An arginine on a short loop between helical stretches is the most distinctive residue of this site, offering a binder both a positive charge and a long side chain to lean against. The target is a bacterial DUF6883 domain-containing protein, and the binder is a 116-residue nanobody.

Target sequence: MHVMHVDERKILDYLLNKERSRGKAAFFMAMGFEASQWEVFARALKQQAFSGTLSSTVESPYGTRYTVDGPIETPNKRTQMPNIRTVWIKESAIAEWRLVTAYPLKGDIP

Starting nanobody: EVQLVESGGGLVQPGRSLTLSCAASGFISDDRDMGWYRQAPGKQRELVAAIGEDFTYYADSVKGRFTISRDNAKNSIYLQMNSLRPEDTALYYCAAEGEDPSTTYWGQGTQVTVSS

Predicted complex (target, then binder):
Amino acid sequence: MHVMHVDERKILDYLLNKERSRGKAAFFMAMGFEASQWEVFARALKQQAFSGTLSSTVESPYGTRYTVDGPIETPNKRTQMPNIRTVWIKESAIAEWRLVTAYPLKGDIP
Amino acid sequence: EVQLVESGGGLVQPGRSLTLSCAASGFISDDRDMGWYRQAPGKQRELVAAIGEDFTYYADSVKGRFTISRDNAKNSIYLQMNSLRPEDTALYYCAAEGEDPSTTYWGQGTQVTVSS
Repeated sequence: MHVMHVDERKILDYLLNKERSRGKAAFFMAMGFEASQWEVFARALKQQAFSGTLSSTVESPYGTRYTVDGPIETPNKRTQMPNIRTVWIKESAIAEWRLVTAYPLKGDIP
Repeated sequence: EVQLVESGGGLVQPGRSLTLSCAASGFISDDRDMGWYRQAPGKQRELVAAIGEDFTYYADSVKGRFTISRDNAKNSIYLQMNSLRPEDTALYYCAAEGEDPSTTYWGQGTQVTVSS
């Protein structure tokens, strides 16, 4: 089991920030995620990575990137769990996976 | 660091097309988002289109008219702009995601002018 870290700023300053996330925030906010309860989103992202499918491992100058595909639980629609991709990085000096980004799998952002 | 150079802007008549190009120098992995923003005089810069590894995004004002594409071998993105309107007149900027996705590298911009 990997230690997974989701930085508060990744959520507040990027994934739930409509001006910075190049459209991703609109998708996640439509599913019911709120900046005021960023920890709910962080936990959902980690749970998706825990139970999803590892689809890619890529070496880069910044470390190893891991891509996980699978459904995410949403606060408002437990029976409708959209498929998303999460991307994580493990830097060589740090044992934990840190969230890089997340977005809808195989589609345009609505 | 990464440097972005836009090209392809110009003066065109309404209803015509242009293709913008943006070449990146330096390393950009395929999973980093890139995109096009524009800023018209007196307006805030707005996101026009973005492309990631497995998604695209278009602003409502350009859907069906503009198409973003990416050529990873050339380290470049493109914006095909069809059915241009005077309100598309703006300085168009290429943008690329940094290693921290909340960080953005910007190009210098290329001017698109649609005169009626």

Every structure and every effect of a substitution here is computed, not measured. Numbering runs sequentially along each chain, with no antibody scheme. Each variant is made from the best nanobody so far, which I call the reference, and compared with it.

At the start, the binder's Leu47, Ala50 and Thr104 contact that arginine, target Arg22. Binder Asp31, Asp33, Asp54 and Asp100 form salt bridges with target Arg65, Lys24, Arg85 and Lys10, respectively, while binder Glu97 and Pro101 meet target Tyr14.

Swapping in p.Phe55Tyr is predicted to leave the nanobody a weaker binder. In CDR2, Phe55 rests against target Lys24, Tyr103 and Ile109, whereas the tyrosine version has no reliable pose. The added hydroxyl may be hard to accommodate in this arrangement. The start remains the reference.

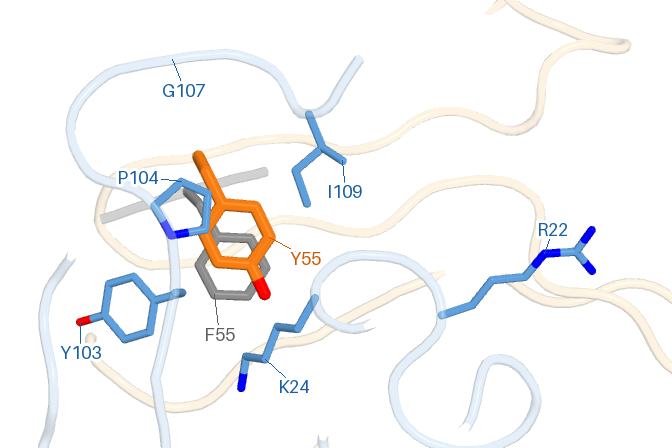
Close-up of p.Phe55Tyr, with the old side chain gray, the new one orange and target residues, including Lys24, Tyr103 and Ile109, blue. Here and below, any dashes link polar atoms that lie close in one sampled model; only those that persist from model to model count as bonds in the text.

If p.Gly52Val and p.Phe55Tyr are tested together, they are expected to come out far ahead, and this variant becomes the reference. Gly52 in CDR2 has no steady contact, but valine nestles against target Gly23, Lys24, Tyr103 and Pro104. The pose shifts, putting Tyr55 on target Gly23, Phe27 and Pro104. Binder Asp31 leaves target Arg65 for Lys24 and Tyr103, and binder Asp33 loses its salt bridge to Lys24. Since the tyrosine alone loses, valine makes the difference, probably by filling space that glycine leaves empty.

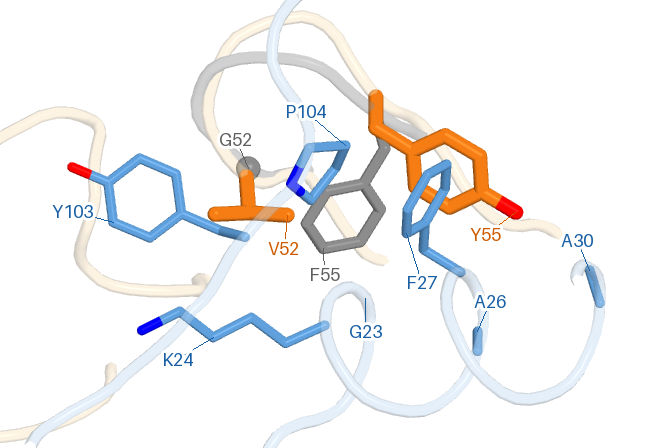
p.Gly52Val and p.Phe55Tyr near target Gly23, Phe27 and Tyr103, with the old binder laid onto the new pose.

With p.Gly35Gln and p.Thr104Asp introduced, predicted affinity falls sharply. Gly35 in CDR1 and Thr104 in CDR3 both graze target Arg22, and the threonine also brushes Arg20. An acid near two arginines looks attractive, yet no dependable pose emerges. Crowding by glutamine could be responsible, but the pair cannot be separated.

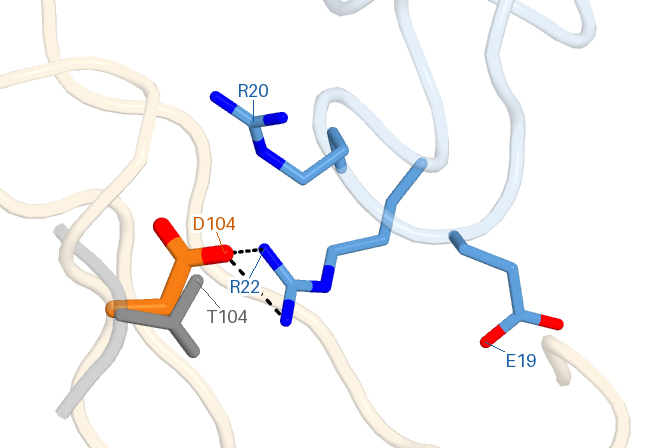
p.Thr104Asp beside target Glu19, Arg20 and Arg22.

Against the reference, p.Val52Tyr loses heavily on predicted binding. Valine's packing on target Gly23, Lys24, Tyr103 and Pro104 gives way to an uncertain placement of the whole binder. This lone substitution suggests that the space between the target's helix and strand is too small for an aromatic ring.

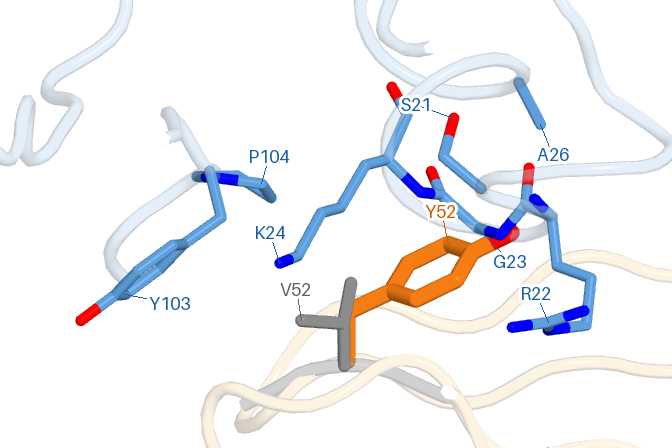
p.Val52Tyr laid onto the earlier pose, near target Gly23, Lys24, Tyr103 and Pro104.

For p.Asp54Tyr, p.Tyr55Asn and p.Thr104Pro, modelled binding deteriorates greatly. In the reference, Asp54 lies against target Lys106, Tyr55 covers Gly23, Phe27 and Pro104, and Thr104 is peripheral. The variant finds no convincing pose. Losing an acid beside lysine, losing the ring at 55 or constraining CDR3 could each contribute.

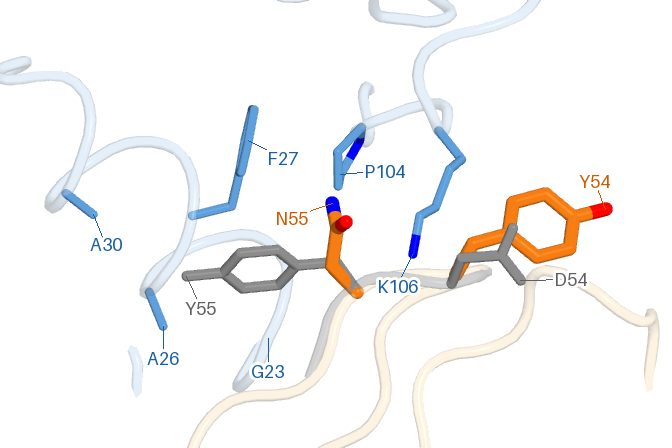
p.Asp54Tyr and p.Tyr55Asn laid onto the earlier pose, near target Phe27, Pro104 and Lys106.

On p.Ala50Asp, p.Val52Tyr and p.Glu97Gln, the computed verdict is a large loss. Ala50 in CDR2 touches target Arg22, while Glu97 in CDR3 hydrogen-bonds to Tyr14 and forms a salt bridge with Lys24. The variant cannot be placed reliably, but Tyr52 does that alone, so we learn little about the other two.

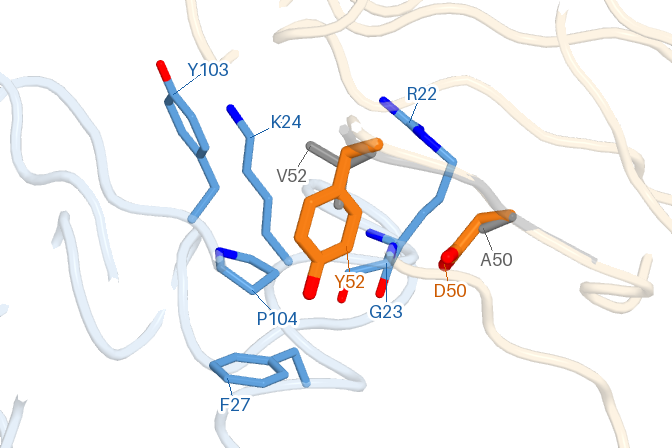
p.Ala50Asp and p.Val52Tyr laid onto the earlier pose, near target Arg22, Lys24 and Tyr103.

Putting in p.Gly35Ala and p.Glu97Asn is predicted to give a much weaker binder. Asparagine is shorter than glutamate and neutral, so it cannot keep the salt bridge to target Lys24 and may not reach Tyr14. Alanine also adds bulk near target Arg22, and without a trustworthy pose either explanation remains open.

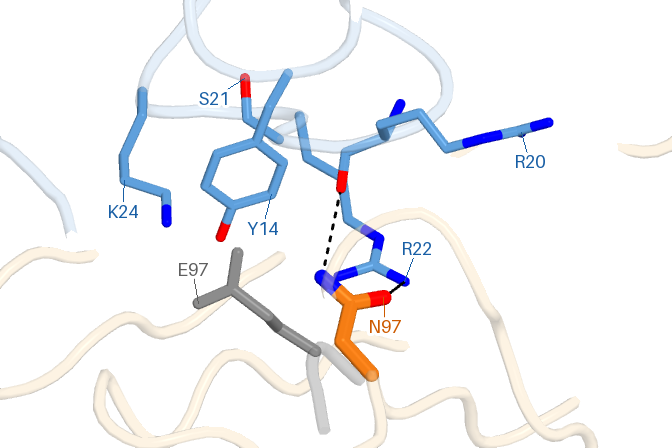
p.Glu97Asn with target Tyr14, Arg22 and Lys24.

If p.Asp31Val and p.Ala50Val are tested, the prediction puts them far behind the reference. Asp31 in CDR1 lies against target Tyr103 and hydrogen-bonds through its backbone to Lys24, while Ala50 sits against target Arg22. No clear binding mode remains, perhaps because a branched side chain at 50 crowds the arginine.

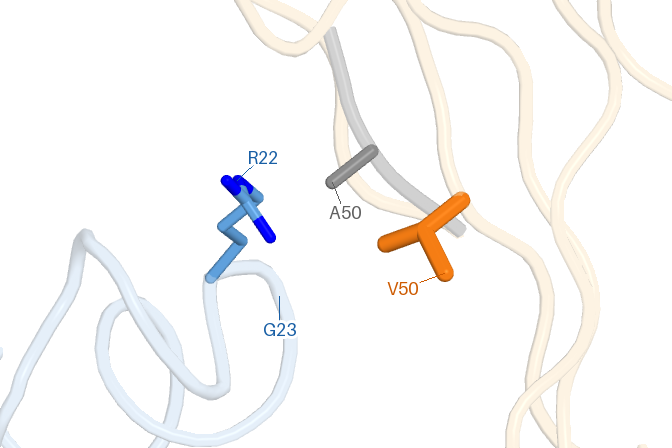
p.Ala50Val beside target Arg22 and Gly23.

With p.Asp33Leu, p.Glu97Asp and p.Pro101Met in place, computed affinity drops steeply. In the reference, Asp33 of CDR1 pairs with target Arg22 and hydrogen-bonds to the backbone of Gly23 and Lys24, neither of which a leucine side chain can do. The variant also shortens the acid that reaches target Lys24 and replaces the proline on Tyr14. Any of these might explain its unresolved pose.

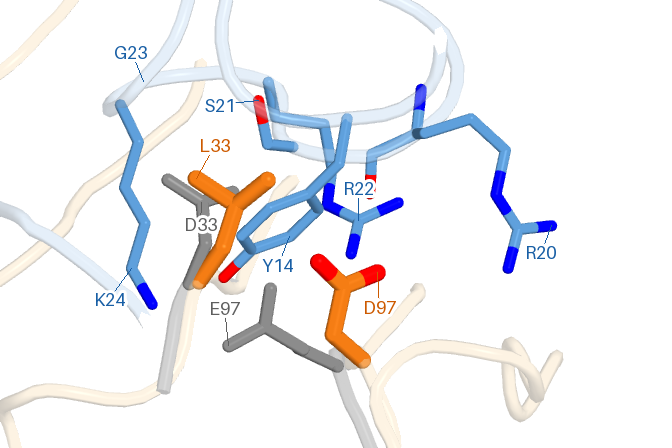
p.Asp33Leu and p.Glu97Asp laid onto the earlier pose, near target Tyr14, Arg22 and Lys24.

Against the reference, p.Val52Leu with p.Pro101Gly is expected to lose by a wide margin. Valine's contacts around target Gly23 and Tyr103, and proline's on Tyr14, have no reliable counterparts in the variant. Leucine branches farther from the backbone and may fit poorly, while glycine removes a packing surface and probably loosens CDR3.

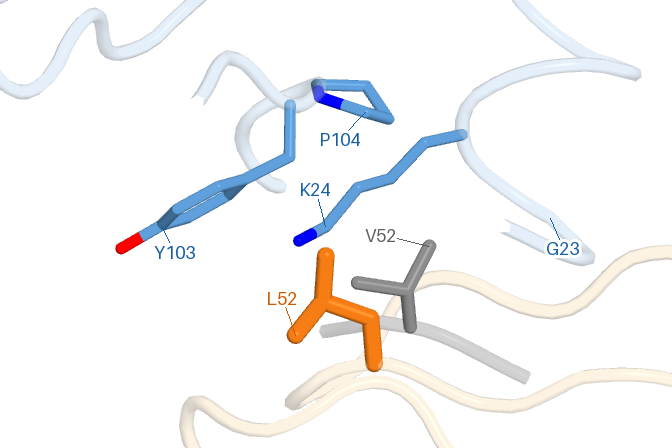
p.Val52Leu among target Gly23, Lys24, Tyr103 and Pro104.

For p.Asp31Val, p.Asp33Tyr and p.Val52Asp, predicted binding worsens severely. The acids contacting target Tyr103 and Arg22 are removed, and a charge arrives where valine packs between helix and strand. No credible pose results. The lost salt bridge and the cost of burying aspartate are both plausible causes.

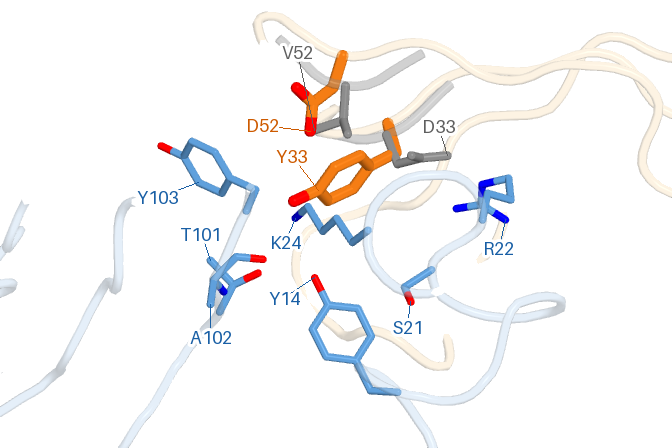
p.Asp33Tyr and p.Val52Asp laid onto the earlier pose, near target Arg22, Lys24 and Tyr103.

The predicted verdict on p.Thr103Phe with p.Thr104Leu is a heavy loss. Both CDR3 threonines only skim target Arg20, with Thr104 also near Arg22, yet the variant has no settled placement. Such light contacts do not explain a loss this large.

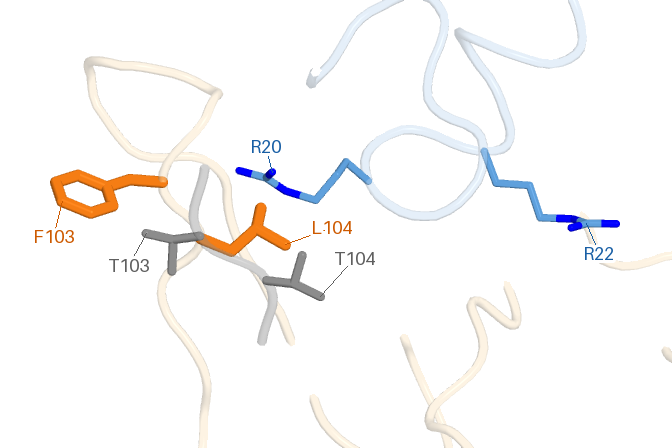
p.Thr103Phe and p.Thr104Leu beside target Arg20 and Arg22.

Swapping in p.Asp33Ile, p.Tyr55Gly and p.Pro101Gly is expected to leave a far weaker binder. Together they remove the charge partner of target Arg22 and the rings lying on Phe27 and Tyr14. The pose becomes uncertain, possibly because all three CDRs lose support at once.

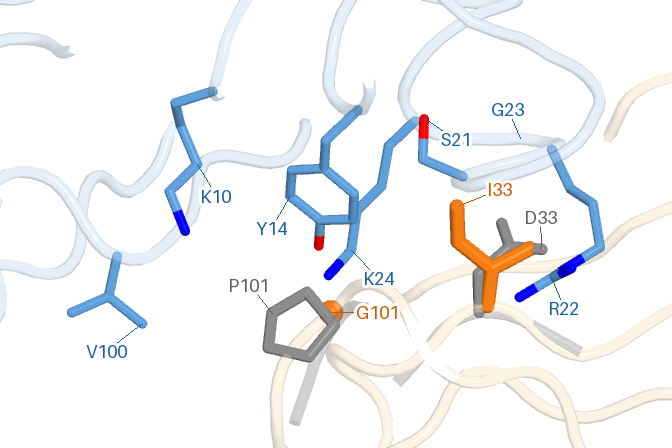
p.Asp33Ile and p.Pro101Gly laid onto the earlier pose, near target Tyr14, Arg22 and Val100.

If p.Asp33Leu, p.Asp54Pro and p.Ser102Ile are tested, they are predicted to finish behind the reference. The original residues contact target Arg22, Lys106 and Arg20, respectively. The variant adopts a different pose, with Leu33 on target Tyr62, Pro54 on Asp7 and Arg9, and Ile102 just reaching Val58. It therefore offers no evidence that the original site tolerates these side chains.

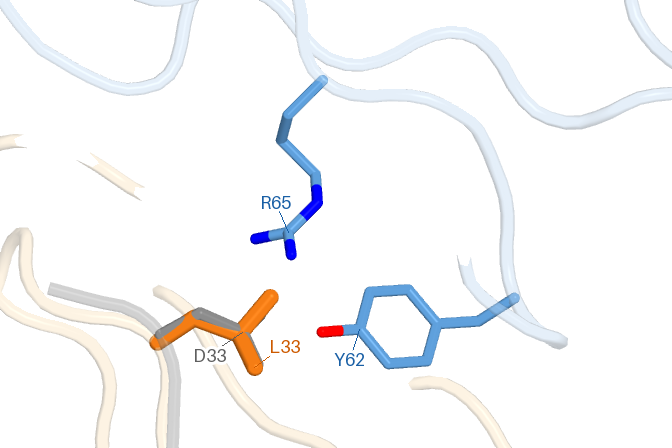
p.Asp33Leu near target Tyr62 and Arg65, with the old binder laid onto the new pose.

With p.Tyr55Gly and p.Ser102Gly introduced, modelled affinity falls. Gly102 keeps the backbone hydrogen bond to target Arg20, but Gly55 trades packing on Gly23, Phe27 and Pro104 for glancing contact with Gly107 and Ile109. Binder Glu53 and Thr56 gain polar contacts, while Asp33, Tyr37 and Val52 each give something up. I suspect the missing ring, though it is not tested alone.

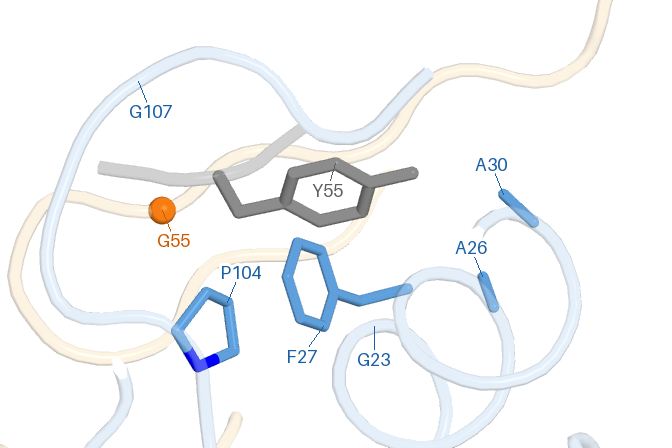
p.Tyr55Gly with target Gly23, Phe27, Pro104 and Gly107.

Against the reference, p.Pro101Ile with p.Thr104His loses badly on computed binding. Pro101 rests on target Tyr14 and makes a backbone hydrogen bond to Arg20, while Thr104 sits at the edge of Arg20 and Arg22. The variant yields no dependable complex, which may reflect a reshaped CDR3 or added bulk near the arginines.

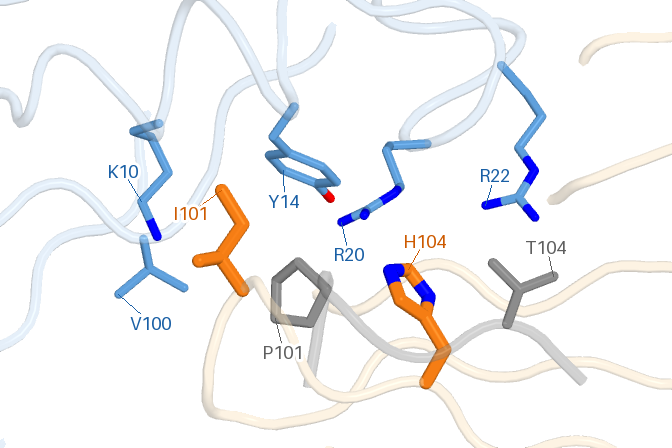
p.Pro101Ile and p.Thr104His near target Tyr14, Arg20 and Arg22.

For p.Val52Ile, p.Glu53Val and p.Thr103Gly, predicted binding improves, and all three pass into the new reference. Ile52 keeps valine's partners, target Gly23, Lys24, Tyr103 and Pro104. Val53 retains glutamate's contact with target Tyr103 and adds Lys106, while Gly103 still only grazes Arg20. Fuller nonpolar packing by CDR2 may outweigh the backbone hydrogen bonds that binder Asp33 loses with the target, but no single substitution can take the credit.

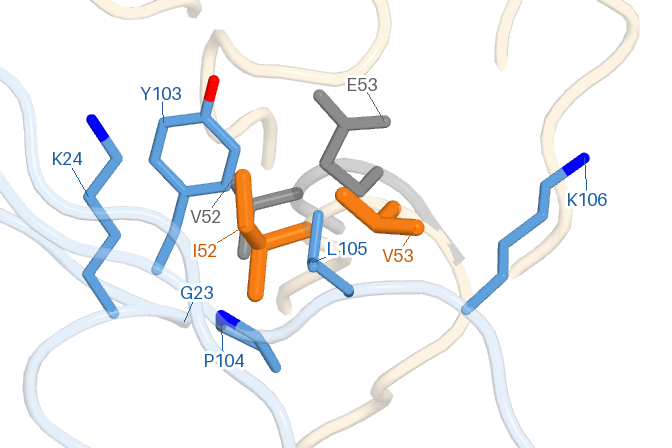
p.Val52Ile and p.Glu53Val with target Gly23, Lys24, Tyr103 and Lys106.

On p.Asp33Ile with p.Ser102Thr, the modelled verdict is a large loss. Asp33 lies against target Ser21 and pairs with Arg22, and Ser102 bonds to Arg20 through its backbone. The variant has no well-defined pose. Threonine could in principle keep a backbone bond, so the missing acid is the likelier cause.

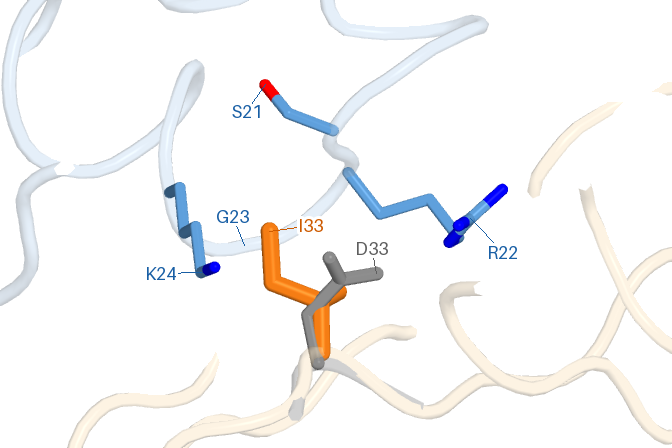
p.Asp33Ile laid onto the earlier pose, near target Ser21, Arg22, Gly23 and Lys24.

Swapping in p.Gly103Ile is predicted to make a stronger binder, and it is kept. Glycine brushes target Arg20, whereas isoleucine has no steady target contact, so direct packing does not explain the gain. Elsewhere, binder Asp33 regains its hydrogen bonds to the backbone of target Gly23 and Lys24, and packs against Lys24 in place of Ser21. An indirect effect through the shape of CDR3 is possible.

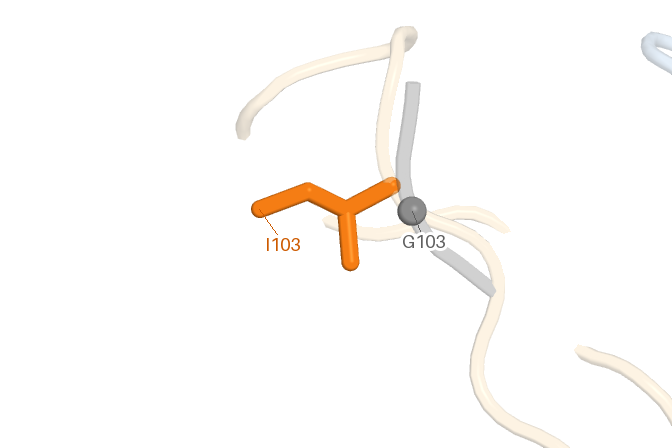
p.Gly103Ile, with no target residue close enough to be drawn.

That variant is the best overall. It carries p.Gly52Ile, p.Glu53Val, p.Phe55Tyr and p.Thr103Ile relative to the start, and is predicted to bind far better, with a confidently modelled interface.

Final nanobody: EVQLVESGGGLVQPGRSLTLSCAASGFISDDRDMGWYRQAPGKQRELVAAIIVDYTYYADSVKGRFTISRDNAKNSIYLQMNSLRPEDTALYYCAAEGEDPSITYWGQGTQVTVSS

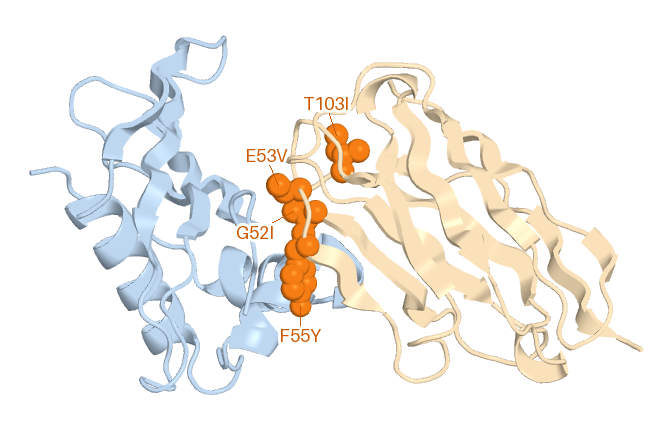
The whole final complex, with the target pale blue, the binder pale orange and side chains that differ from the start as orange spheres.

For this target, the predictions favor acids facing Arg22 and Lys24, next to a closely fitted nonpolar patch. Binder Asp33 pairs with target Arg22 and bonds to the backbone just beyond it, while binder Glu97 links target Lys24 and Tyr14. Every variant replacing either acid loses, although always with other substitutions present. Binder Tyr37, Leu47 and Ala50 complete the seat for the arginine, and binder Arg45 and Tyr57 engage target Glu19 and Lys18.

In CDR2, the predictions favor valine or isoleucine at 52, both branched close to the backbone, against target Gly23, Lys24, Tyr103 and Pro104. With that position filled, valine at 53 suits target Tyr103 and Lys106, and tyrosine at 55 covers Ala26, Phe27 and Ile109. In CDR3, they favor keeping Pro101 on target Tyr14 and Val100, and prefer isoleucine to glycine at binder position 103.

The clearest thing to avoid is tyrosine at binder position 52. On the weaker evidence of combined substitutions, the predictions also disfavor leucine or aspartate there, larger residues at 35 and 50, loss of the ring at 55, and the replacements tried for Asp33, Glu97, Pro101 and Thr104.